Antibody variants against nucleoside 2-deoxyribosyltransferase

The starting design is an antibody Fv that lies across a largely helical surface of nucleoside 2-deoxyribosyltransferase from Bacillota. All structures and binding outcomes here come from computation, and none has been measured.

Target sequence: MKVYIASKYIAHKKINNEIYQALKNNGIDAFLPETINNNATDKENMLLVSEKCFSEIEICDIILAVCPFGKSVSCEIGYAIALKKKYFPNKKIIALNIDFKEEAMLYPYIDISVNGISELISVLKSIV

Starting design: VH: EVQLVQSGAEVKKPGSSVKVSCKASGGKFIIAYDSWVRQAPGQGLEWMGVIKVLFGTTNYAQKFQGRVTITADESTSTAYMELSSLRSEDTAVYYCARSENTVLAVSSWGQGTLVTVSS VL: NFMLTQPHSVSESPGKTVTISCTRSSGNIGVLGVQWYQQRPGSAPTTVIYESNKRPSGVPDRFSGSIDSSSNSASLTISGLKTEDEADYYCQSYNVLLKVVVFGGGTKLTVL

Predicted structure:
């Protein structure tokens, strides 16, 4: 089982690291986008980041949306929805600390909502 | 572990075409990249192009644009490279190369297919 | 498009350390990273380093990779040289703007 952590890089840095360590400590493979080495803000570097992230979303079993989130995470979730609809019906979208109910393009596609890391780990173990 | 098995050696005449197959076992073929790399006798590795299997999208090296066609058949887990208008300079070993990432780092290589173009 | 330049050949004695360089002509080598492939005579290439410094399973830890941003180059370092390391070595990088792969010209390693 592999988890893609879809989260704000800077604003959620602390909780992202806590999630990553909790997953690792429970034997769950995870991708954390902020681990991509990125020393520049030019177009070439942006394409490296986005192409890596899209590729990791394609191969993961679980997309973990860490709420609240903005434009980039919304795009990542949208890509996962398309992949789930056309190619990978077993892909799961999990929201951590969900803070919205009125987003028609997002809310109906959340398979599981959890609050806090302990519940996240329990749910992921039950999916096995 | 992904294993790649290519079709056998071929002898071709100038002006003809060759189609080399690459059958994958293991891994998820649908999310893979299949690249083709050739090596002329005594020469280095030369990248020809790639297909992203999921979308069927291709990118080719400029040198081969218009002569190379890379395709994939998900149902048989097999990729193909077709090179047309063959010349003696196209005599080489042709490798398929499997990648799972956007920077096309090769995780598995095929055994190679010798294509000889004789005048 | 950029080029990757490698020395044509290097040689060193068994037990010693050798470094093979790969210099990118334009753009920043560190952003996209570098792969390294080993090819023994008559054989298909095998991957010894990916993402600049990572080893695939089964590759000995005496193989290592690094990036030097100031010279815009990558290096493959092989310590404790063995006669079985005698091979051709190719660096490879990716042009994300053009969506094409670039190989270096290759380096023949001789173990004397």
């Amino acid at each position: 089982m592999k988890v893609y952590i879809a989260s704000k890089y800077i604003a959620h840095k602390k909780i992202n690291n806590e999630i990553y360590q909790a997953l690792k400590n429970n034997g769950i493979d995870a991708f954390l986008p902020e681990t991509i080495n990125n020393n520049a803000t030019d177009k070439e570097n942006m394409l490296l980041v986005s192409e890596k992230c899209f590729s990791e979303i394609e191969i993961c079993d679980i997309i973990l949306a860490v709420c609240p989130f903005g434009k980039s995470v919304s795009c990542e979730i949208g890509y996962a929805i398309a992949l789930k609809k056309k190619y990978f019906p077993n892909k799961k979208i999990i929201a951590l600390n969900i803070d919205f109910k009125e987003e028609a393009m997002l809310y109906p596609y959340i398979d599981i909502s959890v609050n806090g890391i302990s519940e996240l780990i329990s749910v992921l173990k039950s999916i096995v | 572990e992904v294993q790649l098995v290519q079709s056998g050696a071929e002898v071709k005449k100038p002006g003809s075409s060759v189609k080399v197959s690459c059958k994958a076992s293991g891994g998820k073929f649908i999310i893979a990249y299949d690249s083709w790399v050739r090596q002329a006798p005594g020469q280095g590795l030369e990248w020809m192009g790639v297909i992203k299997v999921l979308f069927g999208t291709t990118n080719y090296a400029q040198k081969f644009q218009g002569r190379v066609t890379i395709t994939a058949d998900e149902s048989t887990s097999t990729a193909y490279m077709e090179l047309s208008s063959l010349r003696s300079e196209d005599t080489a070993v042709y490798y398929c190369a499997r990648s799972e990432n956007t920077v096309l780092a090769v995780s598995s290589w095929g055994q190679g297919t010798l294509v000889t173009v004789s005048s | 498009n950029f080029m990757l330049t490698q020395p044509h050949s290097v040689s060193e004695s068994p037990g010693k350390t050798v470094t093979i360089s790969c210099t990118r002509s334009s753009g920043n080598i560190g952003v996209l990273g570098v792969q390294w492939y080993q090819q023994r005579p008559g054989s298909a290439p095998t991957t010894v380093i990916y993402e600049s410094n990572k080893r695939p399973s089964g590759v000995p830890d005496r193989f290592s990779g690094s990036i030097d941003s100031s010279s815009n180059s990558a290096s493959l370092t092989i310590s404790g040289l063995k006669t079985e390391d005698e091979a051709d070595y190719y660096c490879q990088s990716y042009n994300v703007l053009l969506k094409v792969v670039v190989f270096g010209g290759g380096t023949k390693l001789t173990v004397l």

HC and LC mark the antibody's heavy and light chains, each numbered sequentially. HC Ile30, Ile31, Leu54 and Phe55 cover a patch formed by target Glu58, Ile59, Tyr79, Tyr87 and Phe88, while HC Thr102 meets target Glu51. LC Val31, Leu32, Val96 and Leu97 rest along the target stretch from Lys43 to Leu48. Salt bridges join HC Lys52 to target Glu58, LC Arg24 to target Glu44, and LC Glu51 to target Lys52.

1. What does HC I31F do in CDR-H1? Prediction: The mutant is predicted to bind much more tightly and becomes the best design so far. The ring keeps isoleucine's contacts with target Ile59 and Phe88 and adds Glu58, probably filling this patch better. Nearby, HC Leu54 gains target Phe88 as HC Ile30 loses it, and HC Phe55 reaches target Tyr87.

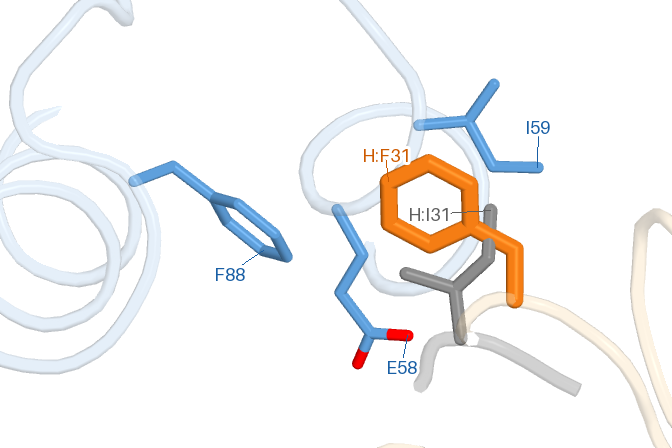
HC I31F, with the old side chain gray, the new one orange, and target Glu58, Ile59 and Phe88 blue. Each close-up shows one of several predicted models, with close polar atoms joined by dashes; the discussion ignores those that don't recur across predictions.

2. How does HC F31R + LC L32Y fare? Prediction: Predicted affinity falls sharply. The arginine hydrogen-bonds to the backbone of target Ile59 but loses Glu58, and the tyrosine trades target Ile36 and Val49 for Leu48. Polar links to target Ser55 and Lys52 also disappear. A charge beside nonpolar side chains may be costly, though either mutation could be responsible.

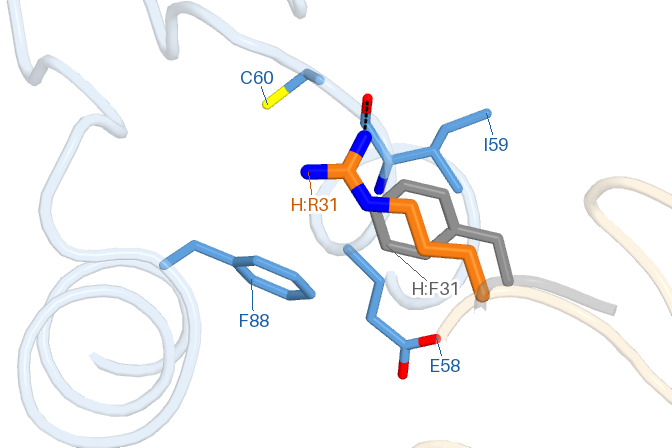
HC F31R beside target Glu58, Ile59, Cys60 and Phe88.

3. What follows from LC L32I + K54I? Prediction: Predicted affinity hardly moves, and neither mutation is kept. LC residue 32 switches from target Ile36 and Val49 to Glu44 and Leu48, while LC residue 54 gives up a glancing contact with target Ile36. The salt bridge from LC Glu51 to target Lys52 also goes, suggesting that it is dispensable.

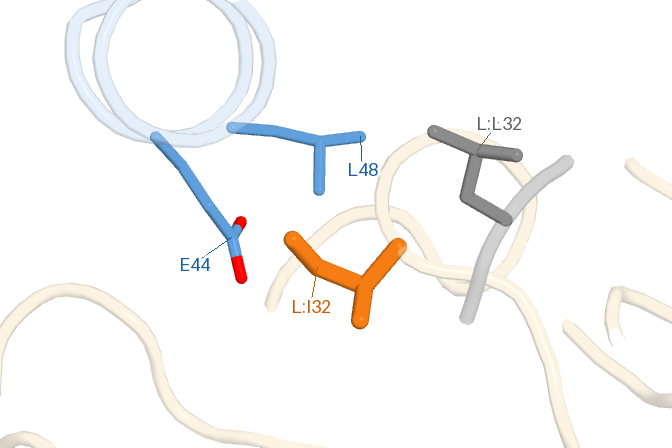
LC L32I near target Glu44 and Leu48, with the old binder overlaid on the new pose.

4. What if LC E51R reverses a charge in CDR-L2? Prediction: The mutation is computed to be unfavorable. Glutamate pairs with target Lys52, whereas arginine finds no lasting partner, and LC Leu32 loses target Ile36 and Val49. Since mutant 3 tolerates losing the bridge, repulsion from the lysine may be the added cost.

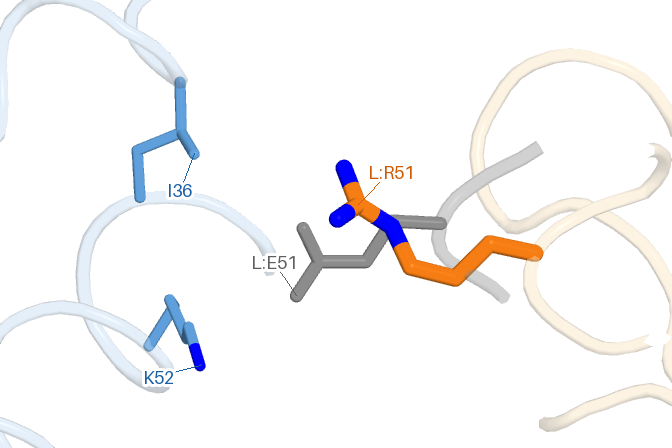
LC E51R with target Ile36 and Lys52.

5. How does HC D34F + T102V compare? Prediction: Predicted affinity rises, and both mutations join the best design so far. In CDR-H3, valine replaces threonine's hydroxyl with a methyl and touches target Glu51 as well as Lys52, plausibly suiting their hydrocarbon stems. HC residue 34 has no stable target contact in either form. The pose shifts, however, and HC Phe55 gains target Leu83, so an indirect contribution from HC Phe34 is possible.

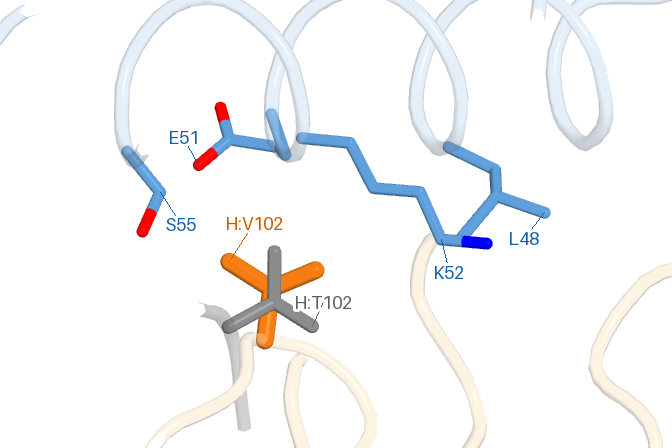
HC T102V among target Leu48, Glu51, Lys52 and Ser55.

6. What is the effect of HC F31L + F55Y? Prediction: The predicted effect is strongly negative. Leucine retains target Glu58 and Phe88 but misses Ile59. Tyrosine keeps target Tyr87 and hydrogen-bonds to Tyr79, yet leaves Glu58 and Leu83. The new bond apparently cannot repay the lost packing, although each mutation's share is unknown.

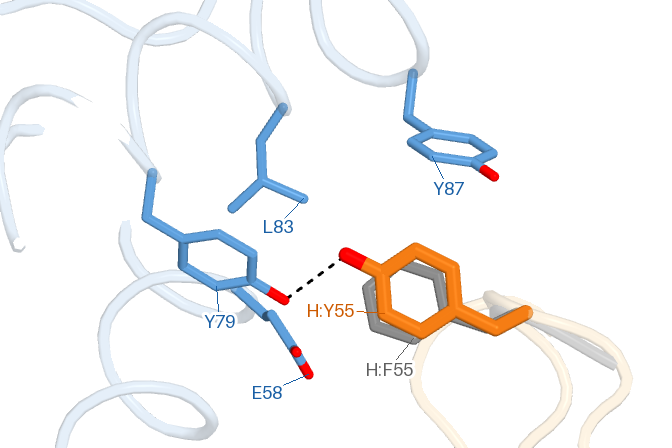
HC F55Y with target Glu58, Tyr79, Leu83 and Tyr87.

7. What happens with HC L54Y + LC V31T? Prediction: This mutant is predicted to bind far more weakly. Where HC Leu54 spans target Glu58, Tyr87 and Phe88, tyrosine meets only Phe88, and neighboring HC Phe55 loses target Leu83. The threonine lacks valine's contacts with target Glu44 and Asn45. Poorer fit on either chain could explain the drop.

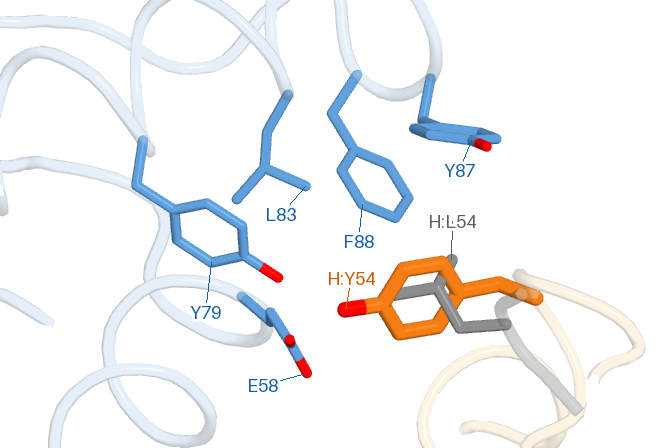
HC L54Y near target Glu58, Tyr79, Leu83, Tyr87 and Phe88.

8. What does a larger side chain do in HC V102W? Prediction: Predicted affinity falls. Tryptophan keeps target Glu51 and Lys52 and adds Leu48, but LC Leu32 parts from target Glu44. The bulky ring may crowd a space that valine already fits.

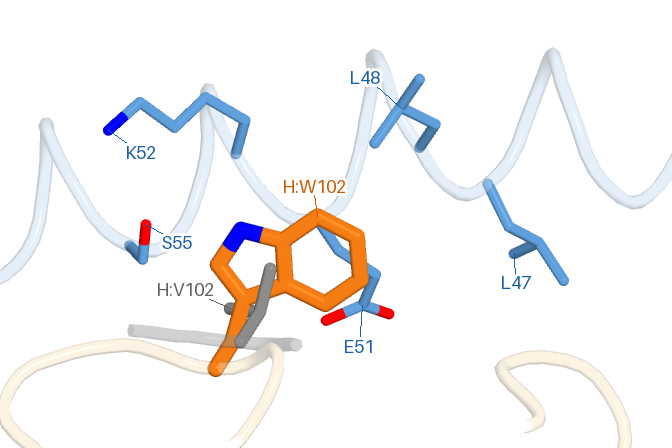
HC V102W among target Leu47, Leu48, Glu51, Lys52 and Ser55.

9. Where does HC L54N + V102A lead? Prediction: The pair is computed to be highly unfavorable. The mutant cannot be placed reliably on the target, so its contacts offer no explanation. Both mutations remove nonpolar surface, which may undermine leucine's former fit against target Glu58, Tyr87 and Phe88 and valine's against target Glu51 and Lys52.

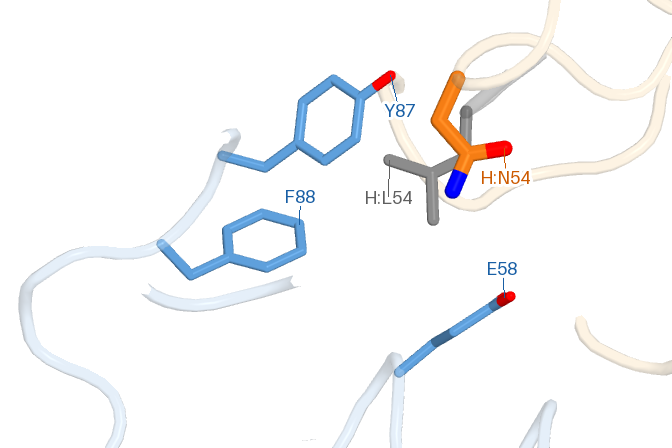
HC L54N with target Glu58, Tyr87 and Phe88.

10. How does LC L97M affect the design? Prediction: The predicted effect is about neutral, and leucine stays. At this CDR-L3 position, leucine touches target Lys43 and Glu44, while methionine touches only Lys43. Its contact with target Glu44 therefore seems to matter little.

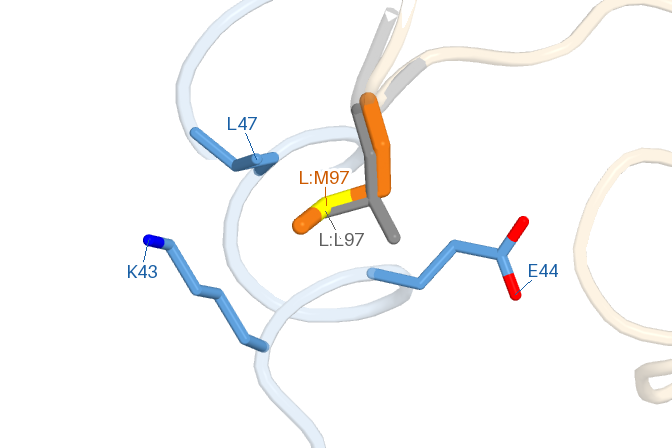
LC L97M beside target Lys43, Glu44 and Leu47.

11. What comes of HC F55G + LC V96K? Prediction: Predicted affinity falls steeply. Glycine removes the ring that lies against target Glu58, Leu83 and Tyr87, and merely grazes Tyr87. Lysine keeps target Leu47 and forms a salt bridge to target Glu51, but loses Glu44. Lost packing probably outweighs the new charge pair, though this mutant cannot separate the mutations.

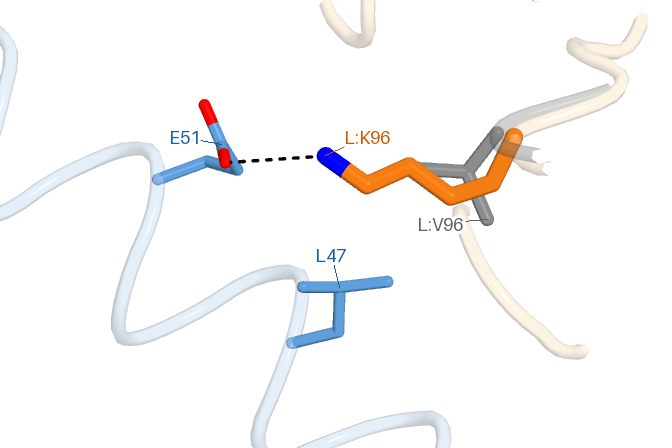
LC V96K near target Leu47 and Glu51, with the old binder overlaid on the new pose.

12. How does HC E100D + LC L32T fare? Prediction: The predicted effect is positive, and both mutations are carried forward. Neither acid at HC position 100 holds a steady contact with the target. LC Thr32 keeps leucine's contact with target Leu48 and drops the one with Glu44. These contacts do not explain the gain, and neither mutation can take sole credit.

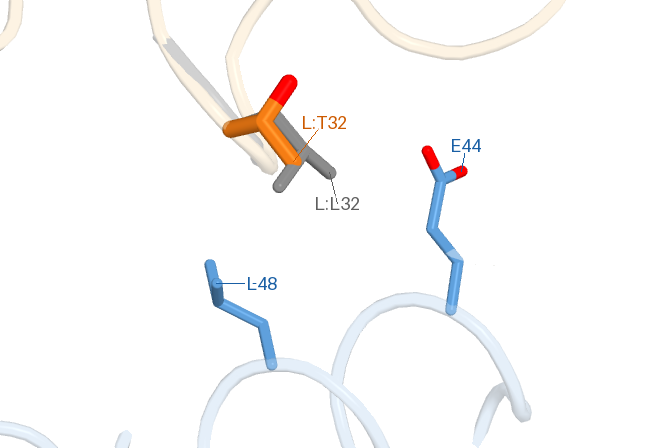
LC L32T beside target Glu44 and Leu48.

13. What does LC V96K do alone in the best design so far? Prediction: The mutant is predicted to bind much more weakly. Lysine retains valine's contacts with target Glu44 and Leu47 and adds a salt bridge to target Glu51, but LC Arg24 loses its bridge to target Glu44. That loss, or the cost of stripping water from a charge beside target Leu47, may outweigh the new pairing.

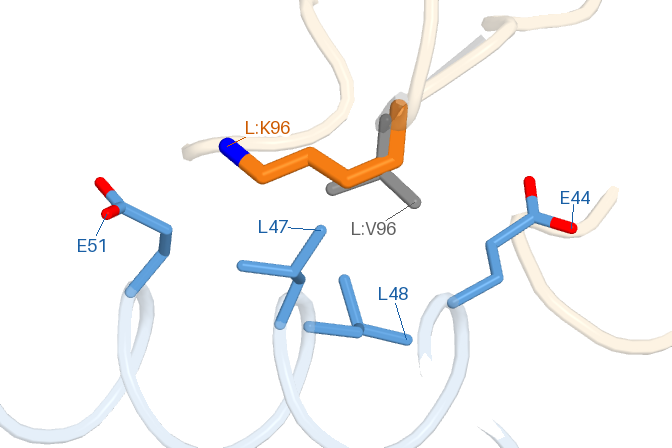
LC V96K among target Glu44, Leu47, Leu48 and Glu51.

14. What results from HC F31I + LC L97F? Prediction: The combination is computed to be unfavorable. HC Ile31 holds target Ile59 but loses Glu58 and Phe88, while LC Phe97 extends from target Lys43 to Glu44 and Leu47 as well. Given mutant 1, removal of the HC ring is the likelier cause.

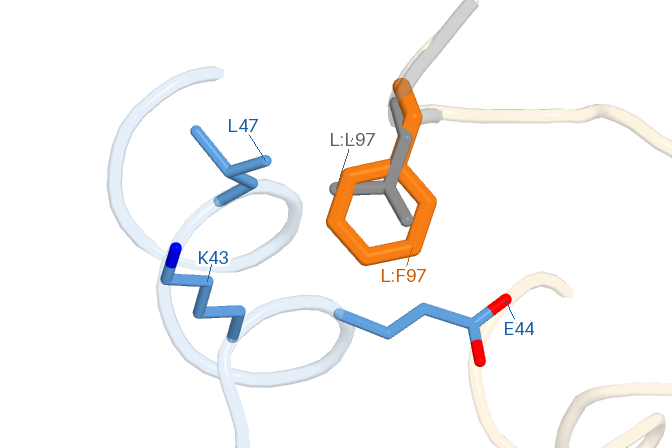
LC L97F with target Lys43, Glu44 and Leu47.

15. What happens with HC L54M + L104G? Prediction: The predicted effect is large and negative. Methionine keeps target Glu58 and Phe88 but misses Tyr87. HC residue 104 has no persistent target contact before or after, yet HC Val102 loses target Glu51 and Lys52, and HC Phe55 loses target Leu83. Glycine may loosen CDR-H3, methionine may fit less well, or both.

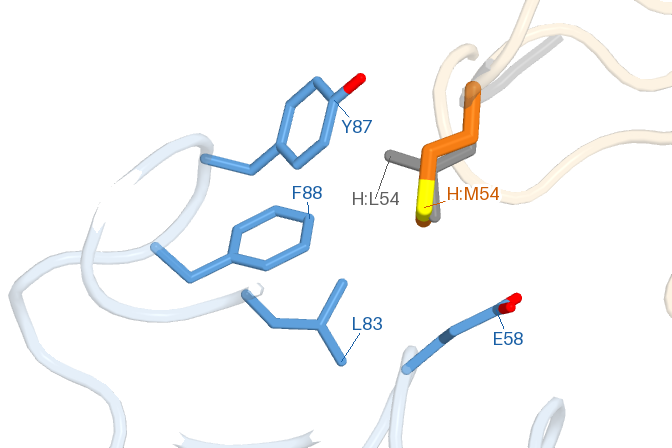
HC L54M near target Glu58, Leu83, Tyr87 and Phe88.

The best design overall is mutant 12, which carries HC I31F + D34F + E100D + T102V and LC L32T. It is predicted to bind much more tightly than the starting design, and its interface is modelled with confidence.

Final design: VH: EVQLVQSGAEVKKPGSSVKVSCKASGGKFIFAYFSWVRQAPGQGLEWMGVIKVLFGTTNYAQKFQGRVTITADESTSTAYMELSSLRSEDTAVYYCARSDNVVLAVSSWGQGTLVTVSS VL: NFMLTQPHSVSESPGKTVTISCTRSSGNIGVTGVQWYQQRPGSAPTTVIYESNKRPSGVPDRFSGSIDSSSNSASLTISGLKTEDEADYYCQSYNVLLKVVVFGGGTKLTVL

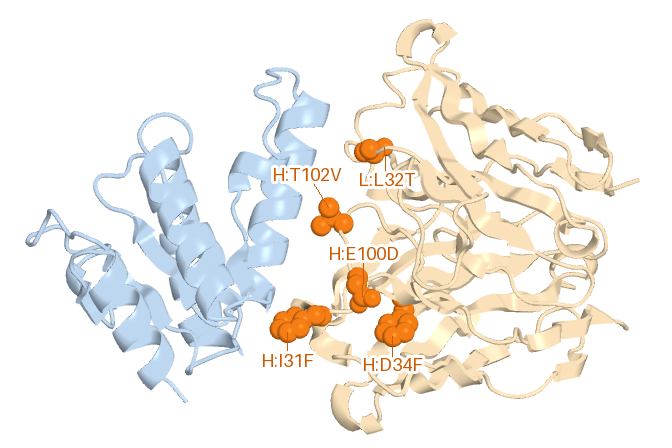
The final complex, with the target pale blue, the binder pale orange, and side chains that differ from the start as orange spheres.

Against this target, the predictions favor closely fitting nonpolar side chains. The clearest case is phenylalanine at HC 31, against target Glu58, Ile59 and Phe88. HC Leu54 and Phe55 extend that cluster over target Tyr87 and Leu83, although their replacements appear only in paired mutations. At HC 102, compact valine is preferred to tryptophan beside target Glu51 and Lys52.

On the light chain, the favored design sets LC Val96 against target Glu44 and Leu47, LC Val31 against target Glu44 and Asn45, and the small LC Thr32 against target Leu48. LC 97 accepts leucine or methionine beside target Lys43. Salt bridges from HC Lys52 to target Glu58 and from LC Arg24 to target Glu44 complete the interface. The predictions argue against positive charge at LC 51 or 96, great bulk at HC 102, and giving up nonpolar packing for a new hydrogen bond or salt bridge.